# Nanobody interface with a bacterial TetR family transcriptional regulator

Target, a TetR family transcriptional regulator: MTTARRSDATRAAILEAARERFATDGYERATIRAIARDAGIDPSMVMRYYGNKEGLFAAASEIEVDLPELGGLPAQHIGAVLVGHFLERWERDDVLTGMLRVAVTNEAGAERMREIFAAQLGPVTRGVCPDPAEAPQRAALVASQILGMALSRYVLRFPPAVEMTPEEIVAWLSPTVQRYLTAETP

Starting nanobody (numbered sequentially, not by an antibody scheme): DVQLVESGGGLVQAGGSLGLSCAASGTISRIIIMGWYRQAPGKQREMVATSVYGYLTVYADSAKGRFTISRDNAKNTVYLQMNSLKPEDTAVYYCNYYEEGPSGSLTDYWGQGTQVTVSS

The two are predicted to dock like this:
């Protein structure tokens, strides 16, 4: 077995142990030492591959957003379904919030967040927007509203953002997101 | 196998009130939209009121101020309270649900409809 294949097996073992530990203990309580022990690997190897707990979390996290197929919906509801879906996903657990925290300071986390949003919003936006060539830009604007809401409410915890009900958030954001998705002109 | 069953339709005089309900039989995992549509003779089906995720309620202009949609997520049931009814509200009223499947696919369900007749 080549050194590259052995390294791949080691990385896979570390990531699997990390996923289990983060799910069991949560981000704050999970430690590199415990994860390394679970994987049967020296903690220094984990640190060499992933740098720190943030980098390991970014690499290990399996984030499933799984937006519904928006093209089958009544057109006037597309923005509300999208905002409501992300809000429910953020409320389900703390994985997306943890990734957002990591993404602002860690390049692997940022790349992972870019991949998630491109995969989730790109196809959906292309399916509903008037000009498919504009889909990347429209999707980026949609992402900015979702990420801004999440950052304010779940990470920075601005009191007005925390105090809004889910109903208020959807009511205010949905028309804006709808406009980015389906408006003919700016 | 999911079936939607409307109830509460009937004959009412102009200015009166009527409450519709729609319940799902069978197992539904995640309903993201519950709504009411209507179709008058010779016209296309039109939205009356919808509830999106239970977070946002949308009404047709013709329904605003007179109709109220509500939902009970625990029972997978949606309601439509119709007040100040007019003869032009006469139609077959349909409930409509959108269910999100595990892969993000959407399945829409439609009831058989309940007749609402508003006499002048």
């Amino acid at each position: 077995m080549t050194t590259a294949r052995r390294s791949d097996a080691t990385r896979a073992a570390i990531l699997e142990a990390a996923r289990e530990r983060f799910a069991t203990d949560g981000y704050e309580r999970a430690t590199i030492r415990a994860i390394a022990r679970d994987a049967g690997i020296d903690p220094s190897m984990v640190m060499r591959y992933y740098g720190n707990k943030e980098g390991l979390f970014a690499a290990a996290s399996e984030i499933e957003v799984d937006l519904p197929e928006l093209g089958g919906l009544p057109a006037q509801h597309i923005g509300a379904v999208l905002v409501g879906h992300f809000l429910e996903r953020w409320e389900r657990d703390d994985v997306l919030t943890g990734m957002l925290r990591v993404a602002v300071t860690n390049e692997a986390g940022a790349e992972r967040m870019r991949e998630i949003f491109a995969a989730q919003l790109g196809p959906v936006t292309r399916g509903v927007c008037p000009d498919p060539a504009e889909a990347p830009q429209r999707a980026a604007l949609v992402a900015s509203q979702i990420l801004g809401m999440a950052l304010s409410r779940y990470v920075l915890r601005f009191p007005p953002a925390v105090e809004m009900t889910p109903e208020e958030i959807v009511a205010w954001l949905s028309p804006t997101v709808q406009r980015y998705l389906t408006a003919e002109t700016p | 196998d999911v079936q939607l069953v409307e109830s509460g339709g009937g004959l009412v005089q102009a200015g009166g009130s009527l409450g519709l309900s729609c319940a799902a039989s069978g197992t539904i995992s995640r309903i993201i939209i519950m709504g009411w549509y209507r179709q008058a003779p010779g016209k296309q089906r039109e939205m009356v009121a919808t509830s999106v995720y239970g977070y946002l309620t949308v009404y047709a202009d013709s329904a605003k101020g007179r109709f109220t949609i509500s939902r009970d997520n625990a029972k997978n049931t949606v309601y439509l309270q119709m007040n100040s009814l007019k003869p032009e509200d006469t139609a077959v009223y349909y409930c409509n649900y959108y269910e999100e499947g595990p892969s993000g696919s959407l399945t829409d369900y439609w009831g058989q409809g309940t007749q609402v007749t508003v006499s002048s």

All structures and outcomes here are computed predictions, not measurements, and real binding may differ.

## CDR1 and CDR3 at the target's His77 and nearby loop

As far as predicted binding goes, I33G is highly detrimental. In the starting design, which is the first parent, Ile33 of CDR1 rests against the target's His77. Glycine removes that side chain and makes the backbone more flexible. Either effect could matter, but the variant cannot be placed reliably on the target, so its contacts are unknown.

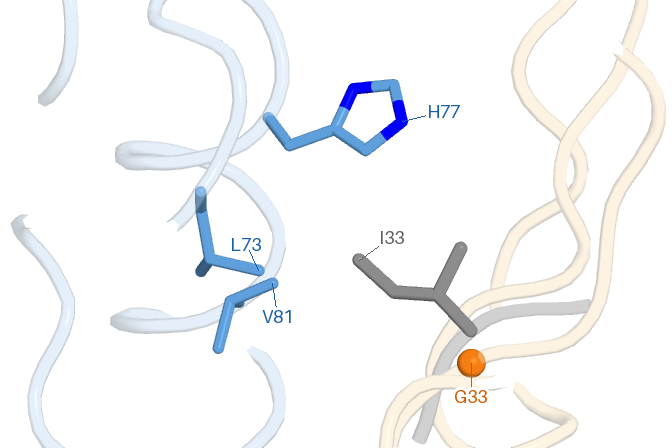
I33G with the target's Leu73, His77 and Val81, showing the old side chain in gray, the new residue in orange and target residues in blue. Each close-up shows one of several predicted models, with close polar atoms joined by dashes; only those that persist from model to model count as bonds in the text.

Relative to the parent, G104S does not appreciably alter the predicted association. Gly104 of CDR3 makes a backbone-to-backbone hydrogen bond with the target's Glu69. Serine keeps it and adds a hydrogen bond to the backbone of the target's Asp66, to no evident benefit, so glycine stays.

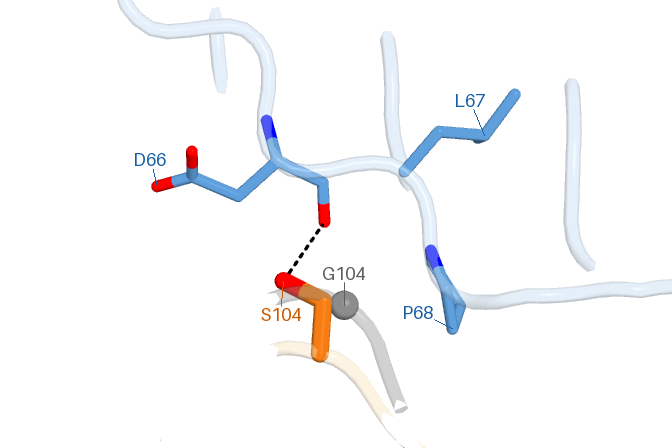
G104S beside the target's Asp66, Leu67 and Pro68.

With L106V present, the binder's hold is expected to tighten greatly. Leu106 of CDR3 lies against the target's Pro68, Glu69 and Leu73, and valine trades the Pro68 contact for one with Gly72. In CDR1, Ile32 now reaches the target's Pro68 and Val81, and Ile33 reaches its Pro74, while Tyr55 of CDR2 loses the target's Glu167. Valine branches close to the backbone, a shape that may fit this loop better and let CDR1 settle onto the nonpolar surface. This variant becomes the parent.

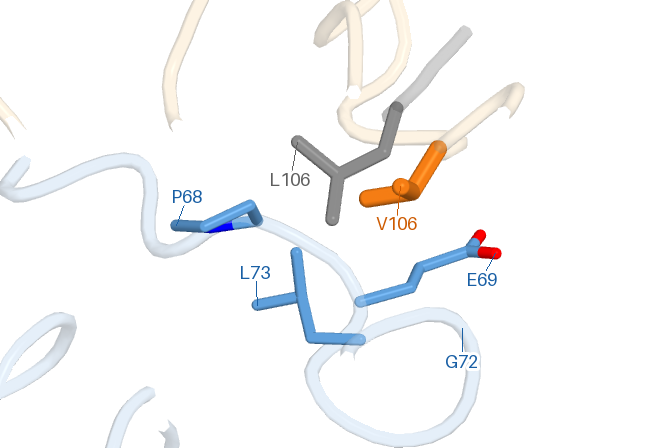
L106V with the target's Pro68, Glu69, Gly72 and Leu73.

## The CDR2 face and the CDR3 backbone

Variant V58N gives parity in predicted affinity. Both valine and asparagine at this CDR2 position touch the target's His77, so the contact does not appear to need a nonpolar side chain. The binder's Ile32 and Ile33 also pick up the target's Leu73, but the parent keeps Val58.

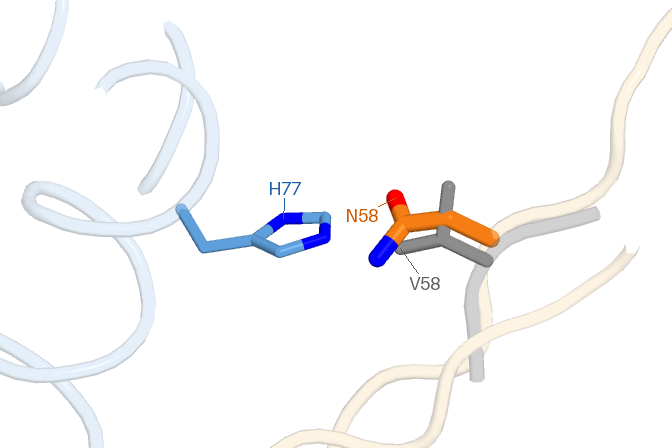
V58N next to the target's His77.

For modelled binding, Y55E is strongly detrimental. Tyr55 of CDR2 spans two helical stretches of the target, touching Gly84 and Leu87 on one and Pro166 and Val170 on the other. Glutamate contacts only the target's Glu167, and the binder's Ile33 loses the target's Pro74. The likely cost is the loss of a broad aromatic surface, perhaps compounded by placing a negative charge near acidic residues.

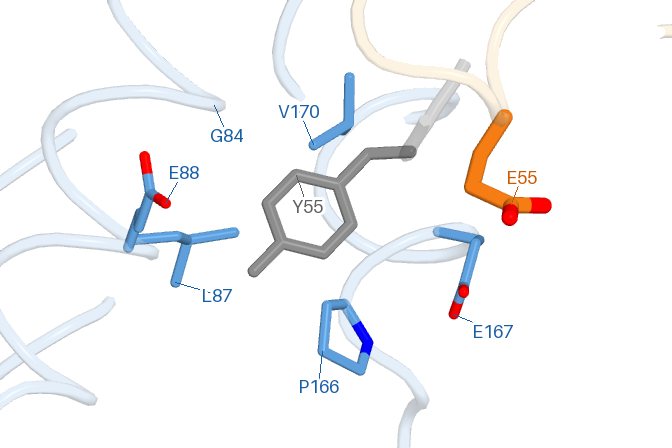
Y55E among the target's Gly84, Leu87, Glu88, Pro166, Glu167 and Val170.

Compared with the parent, G104N leaves the computed association about the same. Asparagine retains the backbone bond to the target's Glu69, touches its Asp66 and Leu67, and hydrogen bonds to the Asp66 backbone. In CDR2, Tyr55 regains the target's Glu167 and Leu56 loses its Val170. The added contacts bring no net advantage, and the substitution is not kept.

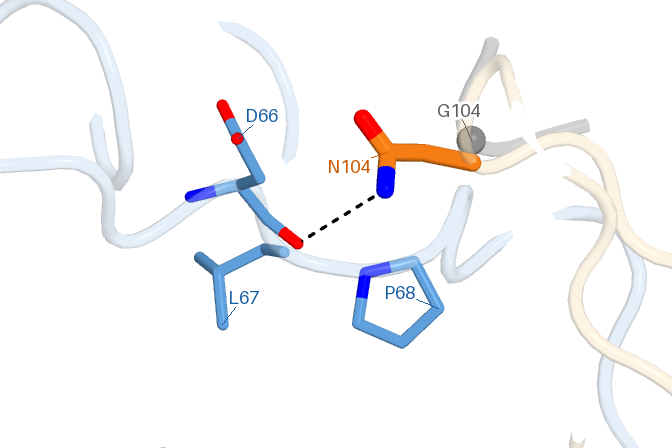
G104N beside the target's Asp66, Leu67 and Pro68.

With L56Y in place, the binder's hold is predicted to loosen sharply. Leu56 of CDR2 sits against the target's Val170 and Ala171, a small nonpolar patch suited to an aliphatic side chain. Tyrosine may be too bulky there, although the variant yields no dependable binding arrangement in which to check this.

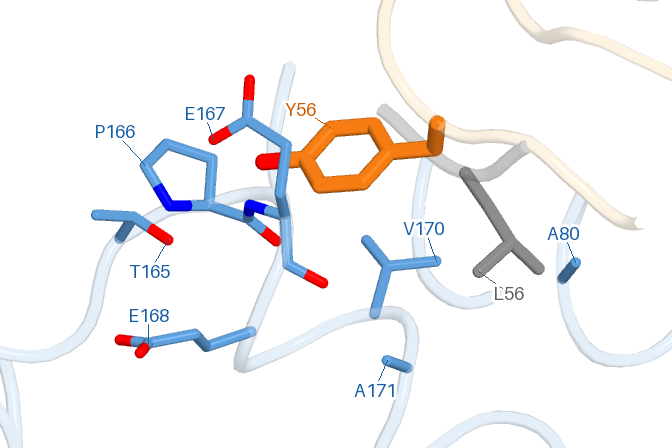
L56Y laid onto the parent's pose, near target residues including Ala80, Pro166, Glu167, Val170 and Ala171.

Variant G104S, now made on the L106V parent, again gives parity in predicted affinity. Serine preserves the backbone bond to the target's Glu69, this time without bonding to Asp66. The binder's Val106 gains the target's Pro68, while Ile33 loses the target's Pro74. Gly104 is retained.

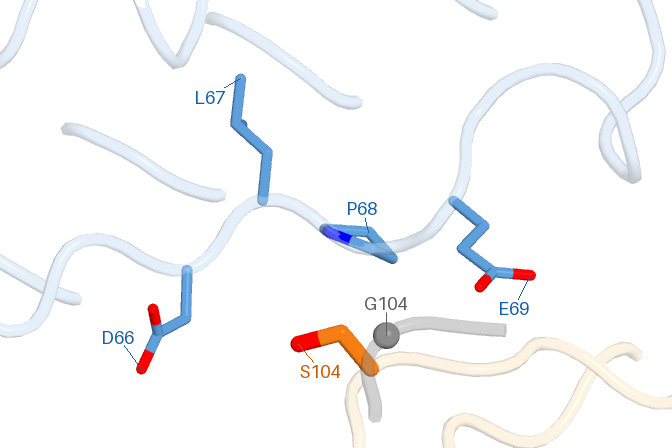
G104S with the target's Asp66, Leu67, Pro68 and Glu69.

In terms of predicted binding, Y53F is neutral. Tyr53 of CDR2 lies on the target's Val81, Gly84 and His85 and hydrogen bonds to His85. Phenylalanine, lacking the hydroxyl, keeps only the packing against Gly84 and His85. The binder's Glu100 now touches and hydrogen bonds to that histidine, which may compensate. Elsewhere, the binder's Ile32 loses the target's Pro68 and Val81, and Tyr55 exchanges the target's Gly84 for Glu167. The hydroxyl appears dispensable, though the parent keeps tyrosine.

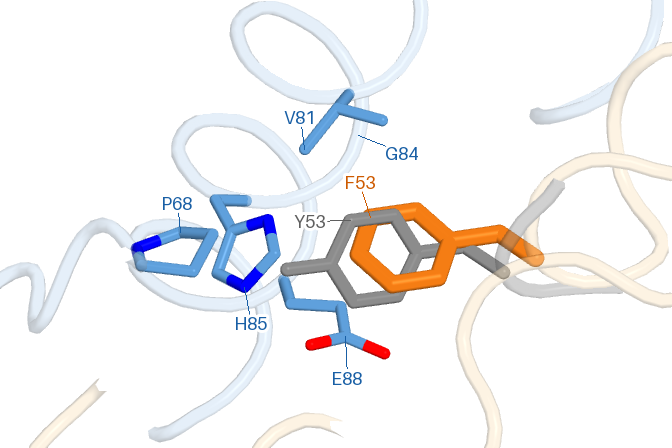
Y53F with the target's Pro68, Val81, Gly84, His85 and Glu88.

## Along the target's loop from Asp66 to Pro74

Relative to the parent, I32L makes little difference to the modelled association. Ile32 of CDR1 touches the target's Pro68 and Val81, whereas leucine touches Pro68 and Leu73. The binder's Tyr53 also gains a hydrogen bond to the target's Glu88. One nonpolar contact seems to stand in for another, and Ile32 stays.

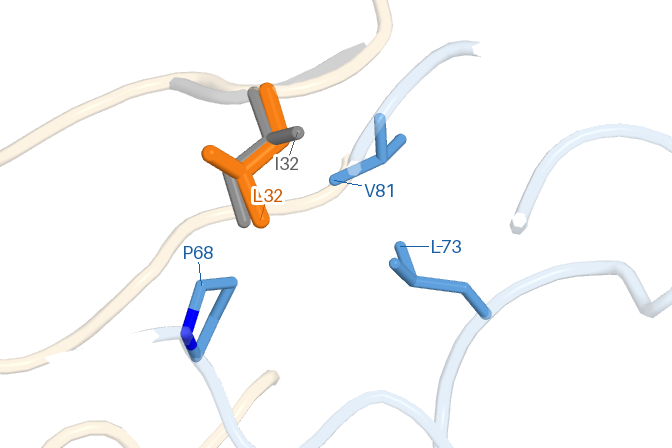
I32L with the target's Pro68, Leu73 and Val81.

When Y98L is present, the binder's hold is expected to loosen markedly. Tyr98 of CDR3 lies against the target's Leu73 and Pro74, but leucine only grazes Gly72 and Pro74. The binder's Ile33 and Leu56 also lose the target's Pro74 and Val170, respectively. Aromatic rings often sit well against proline, and the shorter leucine probably cannot cover the same surface.

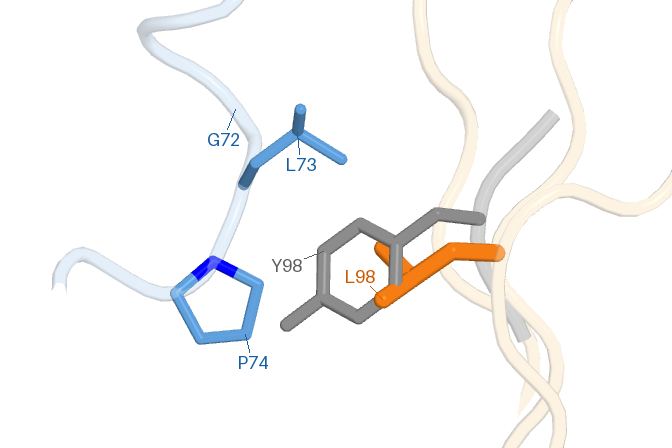
Y98L beside the target's Gly72, Leu73 and Pro74.

Variant V106I matches the parent in predicted affinity and is not carried forward. Isoleucine keeps the target's Gly72 and Leu73 but not Glu69, while the binder's Ile32 shifts from the target's Pro68 and Val81 to Leu73. Isoleucine is as large as the original leucine yet branches at the beta carbon like valine, which suggests that shape matters more than size here.

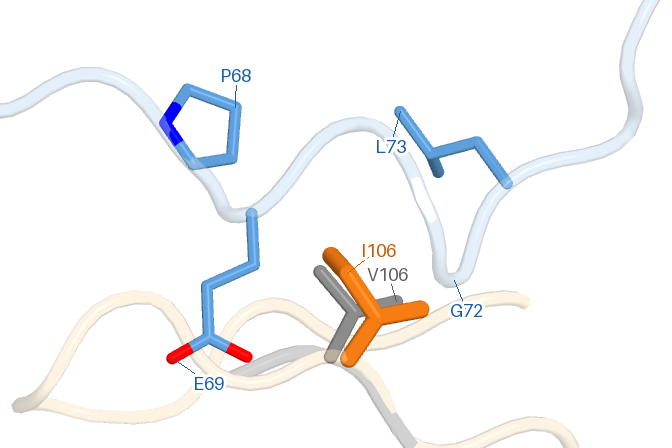
V106I with the target's Pro68, Glu69, Gly72 and Leu73.

As far as computed binding goes, S105A is neutral. Serine and alanine at this CDR3 position both merely brush the target's Glu69, so the hydroxyl seems to contribute little. The parent is unchanged.

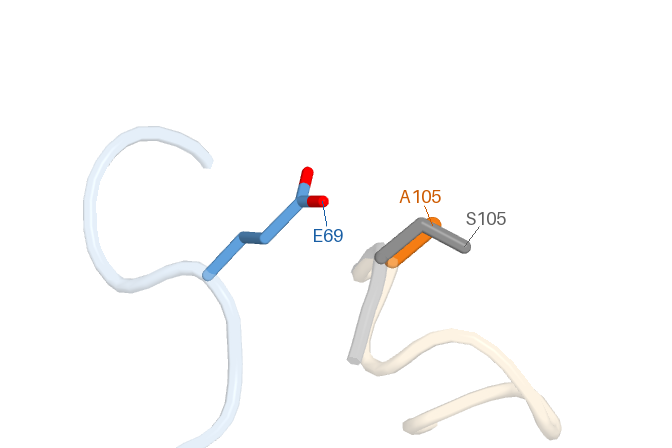
S105A next to the target's Glu69.

Relative to the parent, E100Q strengthens the predicted association. Glu100 of CDR3 rests on the target's Pro68. Glutamine keeps that contact, and its amide, which can donate a hydrogen bond where a carboxylate cannot, bonds to the backbone of the target's Asp66. The binder's Ile32 and Thr50 also gain packing against the target's Leu73 and His77, respectively. Since bonds to Asp66 from binder position 104 bring no gain, part of the benefit may come from removing a negative charge near this acidic loop. The variant, carrying L106V/E100Q, becomes the parent.

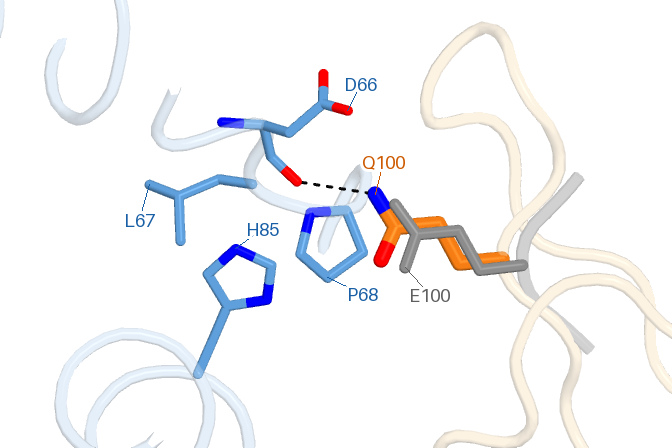
E100Q with the target's Asp66, Leu67, Pro68 and His85.

With G104N added to this parent, the binder's hold is expected to stay level. Asparagine touches the target's Asp66 and maintains the same backbone bond to Glu69 as glycine. The side chain again seems to matter little, and glycine remains.

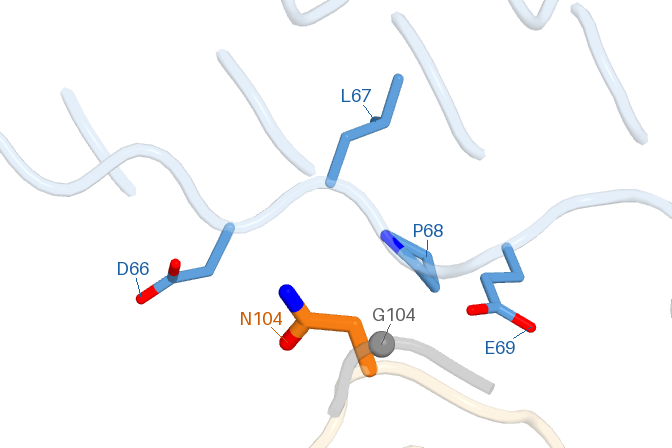
G104N with the target's Asp66, Leu67, Pro68 and Glu69.

## The helical surface around the target's Glu88

Variant Y55E, made on the L106V/E100Q parent, gives a large loss in predicted affinity. Here the binder's Tyr55 covers the target's Gly84, Leu87, Glu88, Pro166, Glu167 and Val170, while glutamate reaches only Val170. The binder's Ile32 and Tyr53 also lose the target's Leu73 and Glu88, respectively. Glutamate finds a different partner in each background and fares poorly in both, which points to the missing ring as a shared cause.

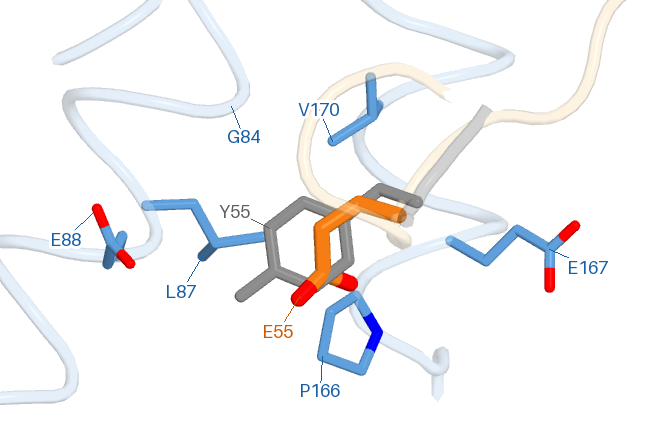
Y55E with the target's Gly84, Leu87, Glu88, Pro166, Glu167 and Val170.

For predicted binding, R30N is neutral and is not kept. Arg30 of CDR1 forms a salt bridge with the target's Glu88, whereas asparagine makes no consistent contact. The contacts do not explain why this loss is tolerated, although salt bridges exposed to water often contribute little.

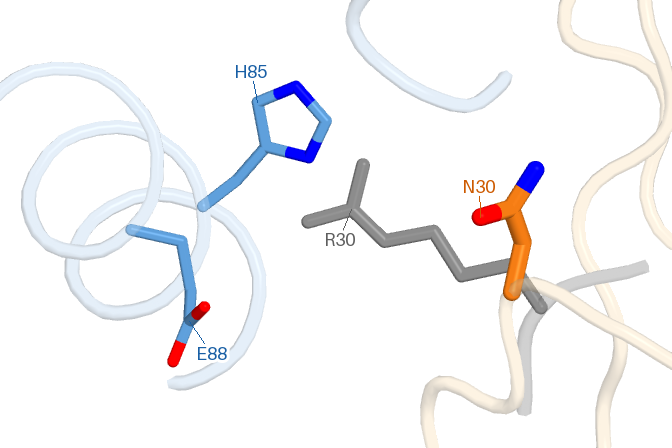
R30N near the target's His85 and Glu88.

## The whole interface

The best design overall carries L106V/E100Q. Its interface is modelled with confidence, and it is predicted to bind far better than the starting nanobody.

Final sequence: DVQLVESGGGLVQAGGSLGLSCAASGTISRIIIMGWYRQAPGKQREMVATSVYGYLTVYADSAKGRFTISRDNAKNTVYLQMNSLKPEDTAVYYCNYYEQGPSGSVTDYWGQGTQVTVSS

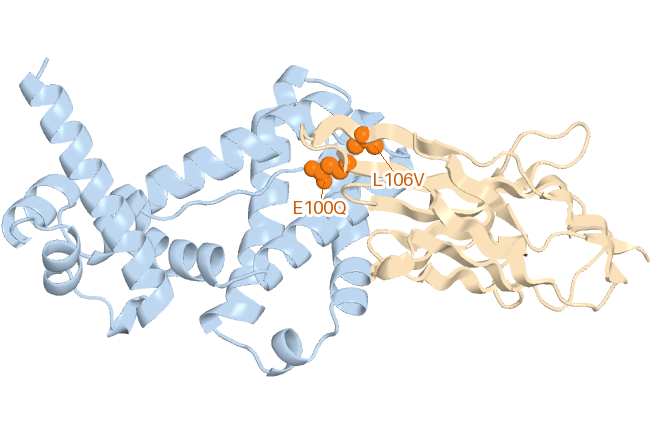
The final complex, with the target in pale blue, the binder in pale orange and the L106V/E100Q side chains as orange spheres.

The predictions favor a binder that covers the target's nonpolar patches with well-fitted side chains. On the binder, that means aromatic Tyr55 across the target's helices, aromatic Tyr98 against its Leu73 and Pro74, aliphatic Ile33 at its His77, and Leu56 on its Val170 and Ala171. Along the target's loop, they favor beta-branched valine or isoleucine at binder position 106 and neutral glutamine over glutamate at 100.

Binder positions 30, 32, 53, 58, 104 and 105 tolerate the substitutions tried, though these all preserve a nonpolar side chain at 32, a ring at 53 and the backbone bond at 104. The predictions argue against stripping the side chain from 33, replacing the ring at 55 with an acid, enlarging 56 to tyrosine, or using leucine at 98 or 106.